# Shaping a nanobody against a DinB-like protein

The starting design was a 124-residue nanobody (VHH) that lay across helices and loops of its target, a DinB-like domain-containing protein from Bacillota.

Target sequence: MKSNSMAHHFHTLQEQRSHYLPCIHSLSQEQLWHPEKEGKWSIGEHFYHLYLILKMLKTATKFSLLLTPYAKMRRNKPFATEIHDIYEEYKNKKGRGMRAPGILVPPSKIRFTLSSDEIEQLLVNETSTMQELVKNIEEDIAGHIVFPDPLAHYPNLIQSIQLLAIHEKHHFRIMTEQYNRLITSSEVLI

Starting nanobody: QVQLVESGGGLVQPGGSLRLSCAASGFTFLFYVDNWVRQPPGKGLEWVSGILSILGTTTYADSVEGRFTIIRDNDKKMVYLQMTSLKTEDTAVYYCAREYFSLYLSPEYSEWVEGQGTQVTVSS

In silico complex, binder last:
């Protein structure tokens, strides 16, 4: 990969997955898809969501690469290679929005048929194709390919890979909390 | 900021068909869901259907699945709700609503914009 900063962020992403996924793979199919309280996502839904986000990022990146000639014109200007954890900004804020079921949710039928290994394979394959898509983009060009995502402060391509890792870690923490509740319930017989 | 304007409401008999339109104007972010939401007389808001901007995935409430179709026309900046086999319980004010989200934030942090609504009345 030509960009050292993107390579570093992909490494962070893969290290995080190696840390969090082993406990997910120990779950039975029933535990993986067990609904959380109050209609919140199951562990399987959180996991599949990571694949859908990466699929959308890859599609958005394909369109943003059309801006490469413009990014080349700007390559001598300063650019960021990192971004703060944006979840710290939103930690104490609640959106006033309606929660529509049209947000990135797996189709209901597929949710209950996929194993954790199959979901990981989808995620790994999308990650590999994303890496291939960006591997030849030089750092001082990637730093000027900007995504129109105002809630994430209009990240460039380099920052977008770091944000993917931040986003995945957020969901992995939620999944780990749900895993721990399942294990605790399993150990307590009443 | 995007502005949304609904049209195409009216009076229709049970079993009839109607097509609602939602015109979007203003600048647009890449990541959003366009939704139809309705408010029956004397009741709260009920989500009807959604279409995802970048992948085009559609979803429907159980009460309308198979009868309603959400359609997006990016060239005209329009979202439609094609309604068929209408029932009296479909009587409501219908709103077009756009949900802006980030790829990098959980859905609870989404921001919403909605139109003024259009009345649909299904009666014999």
């Amino acid at each position: 990969m030509k960009s050292n900063s993107m390579a570093h962020h992909f490494h962070t992403l893969q290290e995080q997955r190696s840390h969090y996924l082993p406990c997910i793979h120990s779950l039975s199919q029933e535990q993986l898809w067990h609904p959380e309280k109050e209609g919140k996502w199951s562990i399987g839904e959180h996991f599949y969501h990571l694949y859908l986000i990466l699929k959308m990022l890859k599609t958005a990146t394909k369109f943003s690469l059309l801006l490469t000639p413009y990014a080349k014109m700007r390559r001598n200007k300063p650019f960021a290679t990192e971004i703060h954890d944006i979840y710290e900004e939103y930690k104490n804020k609640k959106g006033r929005g309606m929660r529509a079921p049209g947000i990135l949710v797996p189709p209901s039928k597929i949710r209950f048929t996929l194993s954790s290994d199959e979901i990981e394979q989808l995620l790994v394959n999308e990650t590999s194709t994303m890496q291939e898509l960006v591997k030849n983009i030089e750092e001082d060009i990637a730093g000027h390919i900007v995504f129109p995502d105002p809630l994430a402060h209009y990240p460039n391509l380099i920052q977008s890979i770091q944000l993917l890792a931040i986003h995945e870690k957020h969901h992995f923490r939620i999944m780990t909390e749900q895993y721990n509740r399942l294990i605790t319930s399993s150990e307590v017989l009443i | 900021q995007v502005q949304l304007v609904e049209s195409g409401g009216g009076l229709v008999q049970p079993g009839g068909s109607l097509r609602l339109s939602c015109a979007a104007s203003g600048f647009t972010f890449l990541f959003y869901v366009d939704n139809w939401v309705r408010q029956p007389p004397g009741k709260g808001l009920e989500w009807v259907s959604g279409i995802l901007s970048i992948l085009g995935t559609t979803t429907y409430a159980d009460s309308v699945e198979g009868r309603f179709t959400i359609i997006r026309d990016n060239d005209k900046k329009m979202v439609y709700l094609q309604m068929t086999s209408l029932k009296t319980e479909d009587t409501a004010v219908y709103y077009c609503a756009r949900e802006y989200f980030s790829l990098y934030l959980s859905p609870e942090y989404s921001e919403w914009v909605e139109g003024q609504g259009t009345q649909v009345t299904v009666s014999s």

All structures and outcomes described here were computed, not measured. Residues are numbered sequentially along each chain, without an antibody numbering scheme.

The nanobody's first binding loop, CDR1, rested on target A60, D149 and P150, while CDR2 covered the helix around target M56. The long CDR3 reached target Y87, L163 and H170, and framework side chains met the target loop from G97 to I103.

## CDR1 and the base of CDR3

The first variant carried F29Q, replacing a phenylalanine that lay against target P150. Under F29Q, the predicted affinity moved upward. Glutamine kept that contact, while binder E114 gained a salt bridge to target R96 and binder E111 left target L151. The local contacts did not explain the gain. This variant became the running best.

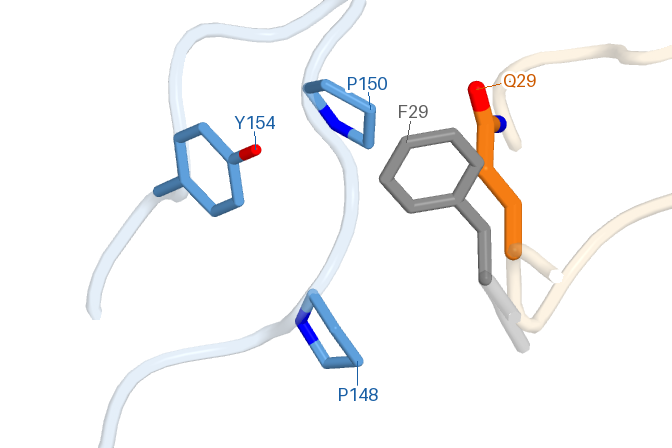
F29Q, with the old side chain in gray, the new one in orange, and target P148, P150 and Y154 in blue. These views use one predicted model apiece and draw its polar contacts as dashes; the text goes by what most predictions agree on, which may be fewer bonds.

F31L/E99H replaced a ring touching target A60 and D149, and a glutamate with no steady partner. What the pair produced was weaker predicted binding, and it was set aside. H99 reached target P101, but L31 lost target A60. Leucine may have been too small to span the ring's site, although neither substitution was tested alone.

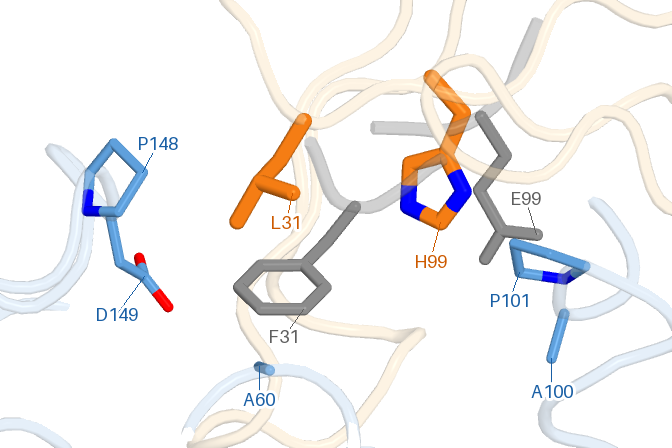
F31L/E99H with target A60, A100, P101, P148 and D149.

## CDR2 and the target loop around I103

T57I altered a threonine that only grazed target I103. Should it be adopted, the prediction ran, the target would be held more weakly, so threonine stayed. Isoleucine merely brushed the target's L52 and I103, and binder P107 lost target L104. The added hydrophobic surface probably found too little to bury itself against.

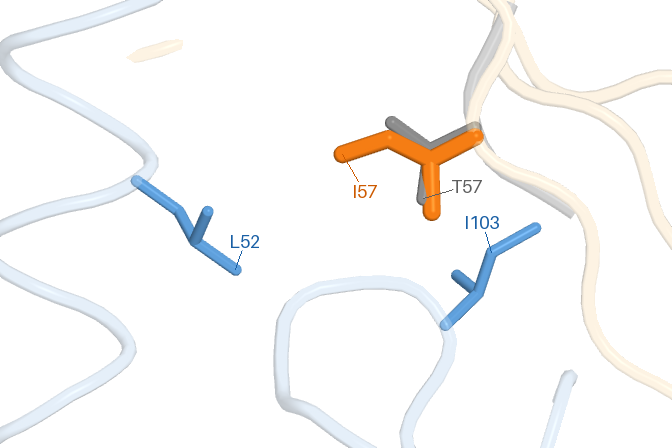
T57I with target L52 and I103.

S53N/T59I changed a serine without a stable target contact and a threonine resting on target G102 and I103. Under this pair, computed affinity rose, and both were carried forward. N53 remained unengaged, and I59 kept the same neighbours. Elsewhere, hydrogen bonds rearranged, with one forming between the backbones of binder L30 and target P148. Isoleucine plausibly suited its nonpolar patch, but the credit could not be divided.

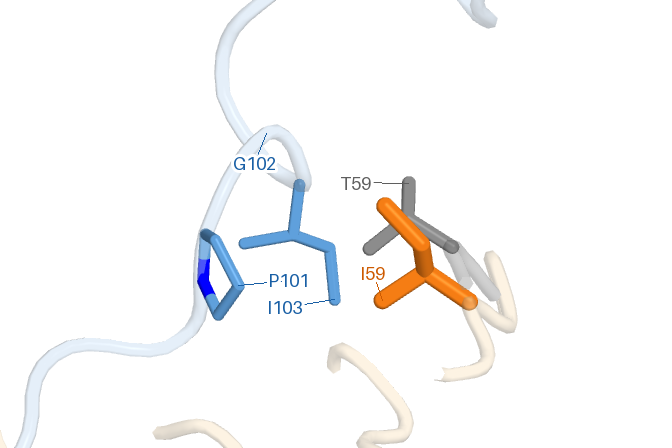
T59I with target P101, G102 and I103.

## The target loops around M98 and D149

In T28W/E99I, the threonine had no lasting contact and the glutamate skimmed target R99 and A100. What these substitutions produced was weaker modelled binding, and neither was kept. W28 met target P148 and I99 met target M98, which binder W47 no longer touched. The new packing may have come at the expense of the old.

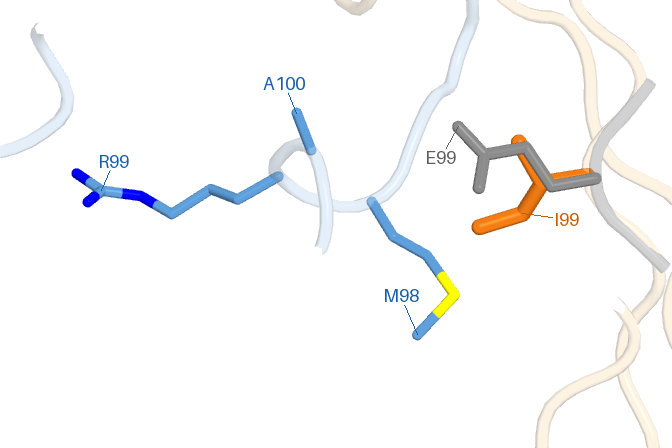
E99I with target M98, R99 and A100.

S102T added a methyl group to a serine that hydrogen-bonded to target D149 and touched target L151. With it, the target was expected to be held more weakly, so serine remained. Threonine preserved both contacts, but binder Y104 and Y109 lost hydrogen bonds to target Y87 and Y90, respectively. The branched side chain may have nudged CDR3 out of position.

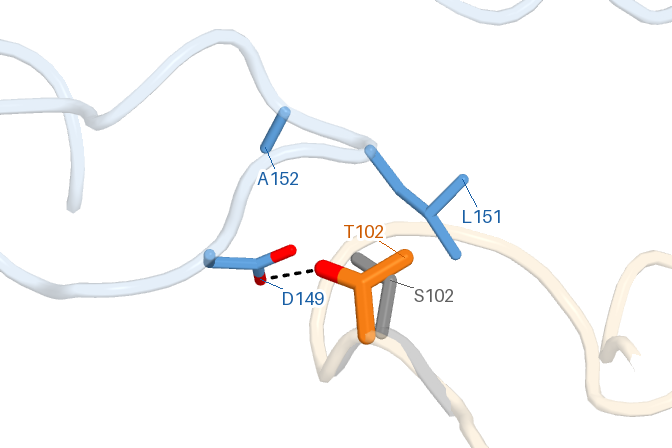
S102T with target D149, L151 and A152.

F31W/Y100E enlarged the ring on target A60 and D149 and replaced a tyrosine at the edge of target L151. Under these changes, predicted affinity fell, and the variant was dropped. W31 retained only target A60, while E100 found no steady partner. Like leucine, tryptophan kept just part of phenylalanine's footprint, suggesting a size preference, though the new charge could also have mattered.

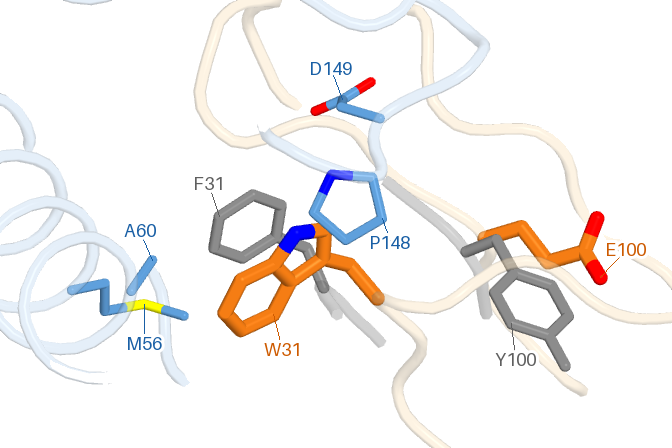
F31W/Y100E with target M56, A60, P148 and D149.

## The target helices bearing M56 and Y90

L30P/F101E replaced a leucine that touched target A60 and shared a backbone hydrogen bond with target P148, along with a phenylalanine on target M56. What this produced was far weaker predicted binding, and the running best stood. The complex could not be modelled reliably, leaving the new contacts unknown. Proline cannot donate a backbone hydrogen bond, and glutamate is a poor partner for methionine, so either could have been responsible.

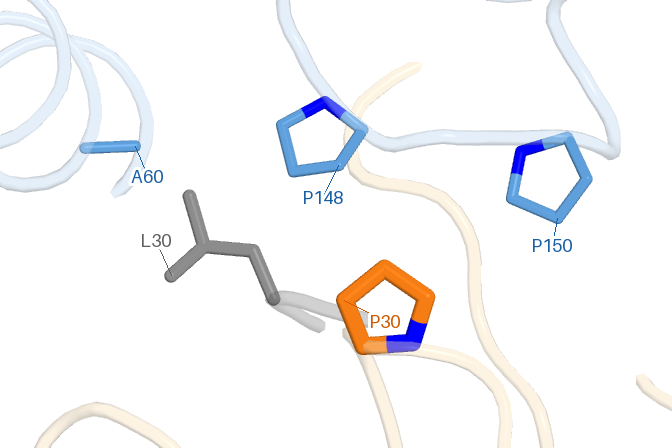
L30P with target A60, P148 and P150.

L30F changed only that leucine beside target A60 and P148. Were it adopted, the target would be held about equally tightly in the model, so leucine was retained. Phenylalanine preserved the backbone bond and also reached target F63. The site apparently accepted extra bulk without rewarding it.

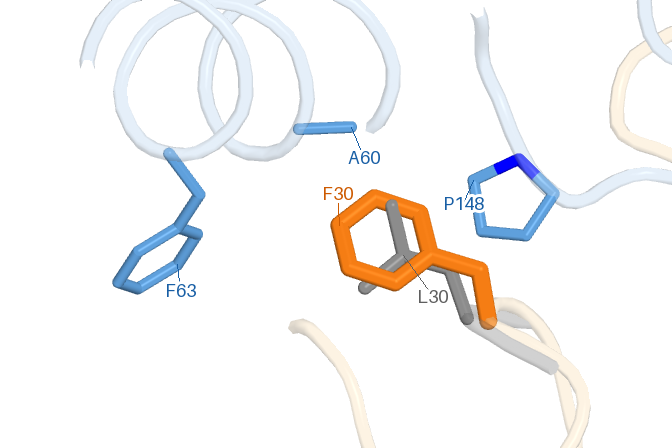
L30F with target A60, F63 and P148.

Q29F/Y109M reverted the glutamine on target P150 and replaced a tyrosine that lay against target Y90 and hydrogen-bonded to its backbone. Under the pair, computed affinity moved downward, and both were discarded. F29 still touched target P150, while M109 contacted target Y87 and Y90 without the hydrogen bond. Losing the hydroxyl was a plausible cost, but the reversion could have contributed.

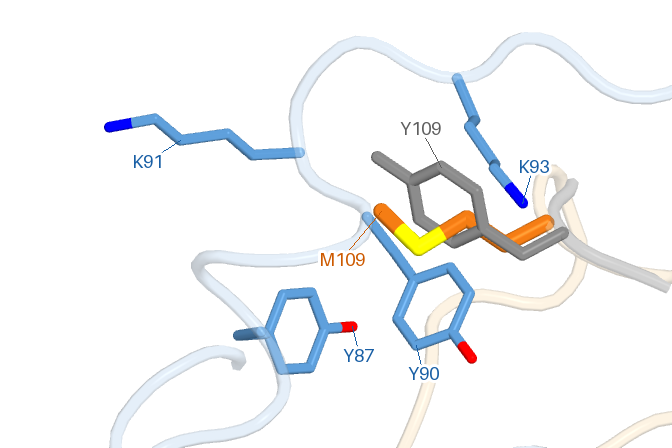
Y109M with target Y87, Y90, K91 and K93.

L52Y replaced the binder leucine lying against target M56 and I103. What it produced was much weaker predicted binding, so leucine stayed. Tyrosine additionally reached target L104, but binder I54 lost target M56, binder W47 lost target M98, and the backbone bond at binder L30 disappeared. The larger ring probably pushed neighbouring parts of the interface apart.

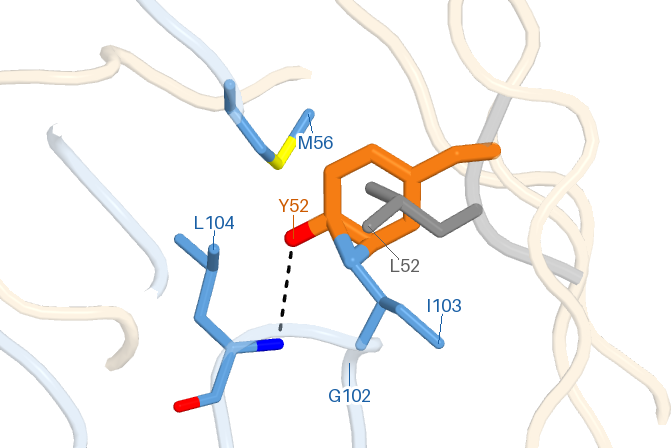
L52Y with target M56, G102, I103 and L104.

## The middle of CDR3

P107D exchanged a proline resting on target W41 and R99 for aspartate. With this substitution, the target was predicted to be held more tightly, and the variant became the running best. D107 kept target W41, hydrogen-bonded to target H171 and made a backbone hydrogen bond to target R96. Aspartate offers a carboxylate and a backbone NH that proline lacks, which may have outweighed bonds lost at binder S106 and Y109.

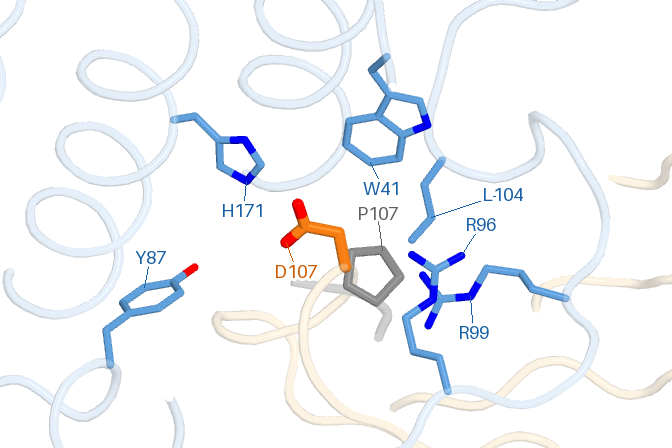
P107D with target W41, R96, R99 and H171.

L105E placed a charge where leucine had nestled against target I86, Y87 and Y90. Under L105E, modelled affinity dropped sharply, and the change was rejected. Glutamate made only glancing contact with target Y87, R99 and L151. This hydrophobic patch probably could not compensate a carboxylate for shedding its water.

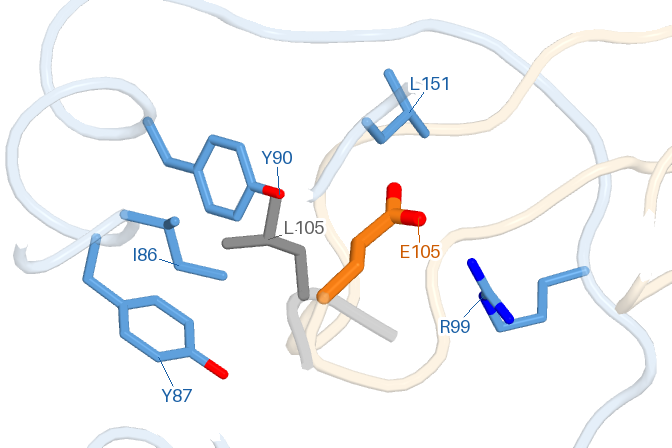
L105E with target I86, Y87, Y90, R99 and L151.

Y104F/L105G removed the same leucine side chain and the hydroxyl of a tyrosine that bonded to the backbone of target S160 and touched target L163, L164 and H167. What the pair produced was far weaker computed binding, and neither was kept. F104 retained most of the ring's packing but lost target S160, while G105 scarcely reached target Y87. Lost packing, the missing hydrogen bond and glycine's flexibility could each have contributed.

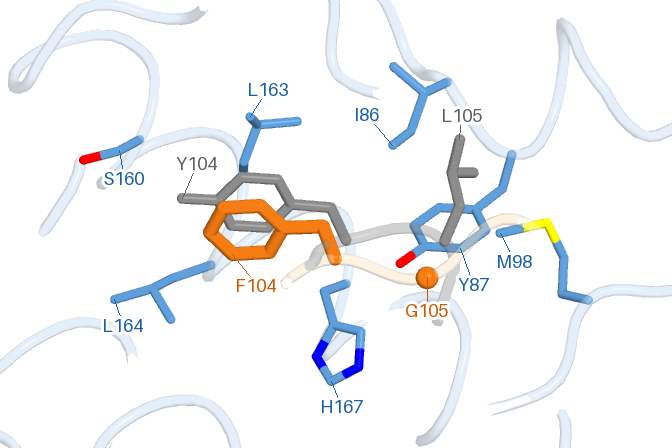
Y104F/L105G with target I86, Y87, S160, L163, L164 and H167.

## CDR1 at target P150

Q29F, now alone, replaced the glutamine resting on target P150. Should it be adopted, the model indicated, the target would be held about as tightly, so glutamine stayed. Phenylalanine kept the contact, although binder L30 lost its backbone bond. Glutamine's earlier advantage therefore seemed to depend on the surrounding design.

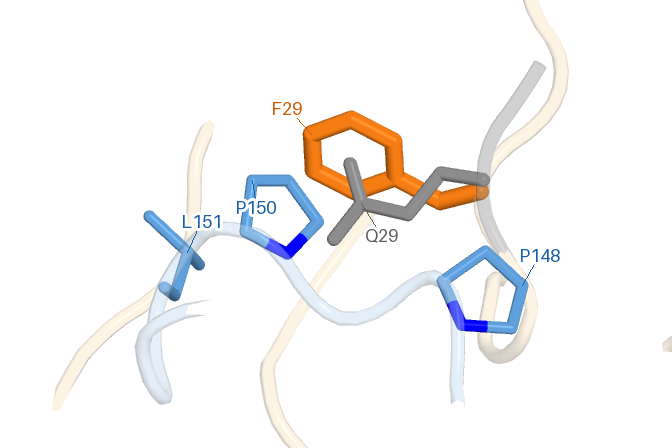
Q29F with target P148, P150 and L151.

## The whole interface

The best design overall carried F29Q/S53N/T59I/P107D. It was predicted to bind far better than the start, with moderate confidence in the modelled interface.

Final nanobody: QVQLVESGGGLVQPGGSLRLSCAASGFTQLFYVDNWVRQPPGKGLEWVSGILNILGTTIYADSVEGRFTIIRDNDKKMVYLQMTSLKTEDTAVYYCAREYFSLYLSDEYSEWVEGQGTQVTVSS

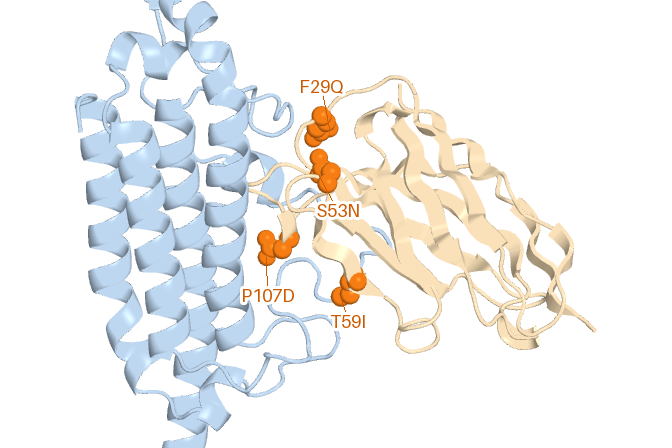
The final complex, with the target in pale blue, the binder in pale orange, and side chains that differ from the start as orange spheres.

The predictions favored well-fitted hydrophobic side chains on this target's nonpolar patches. The clearest cases were binder L105 against target I86, Y87 and Y90, and binder L52 against target M56 and I103. Among polar contacts, they favored a small serine at binder position 102 beside target D149, and aspartate at 107 within reach of target H171.

Paired substitutions gave less direct support to binder F31, N53, I59, F101, the hydrogen-bonding Y104 and Y109, and E99, which ended in a salt bridge with target R99. Binder positions 29 and 30 were more tolerant, each accepting phenylalanine in at least one setting.

The predictions argued against a negative charge at binder position 105, a bulky ring at 52, branching at 102 and isoleucine at 57, as well as the pairs L30P/F101E and Y104F/L105G. They gave no dependable reward to a larger side chain simply for touching more of the target.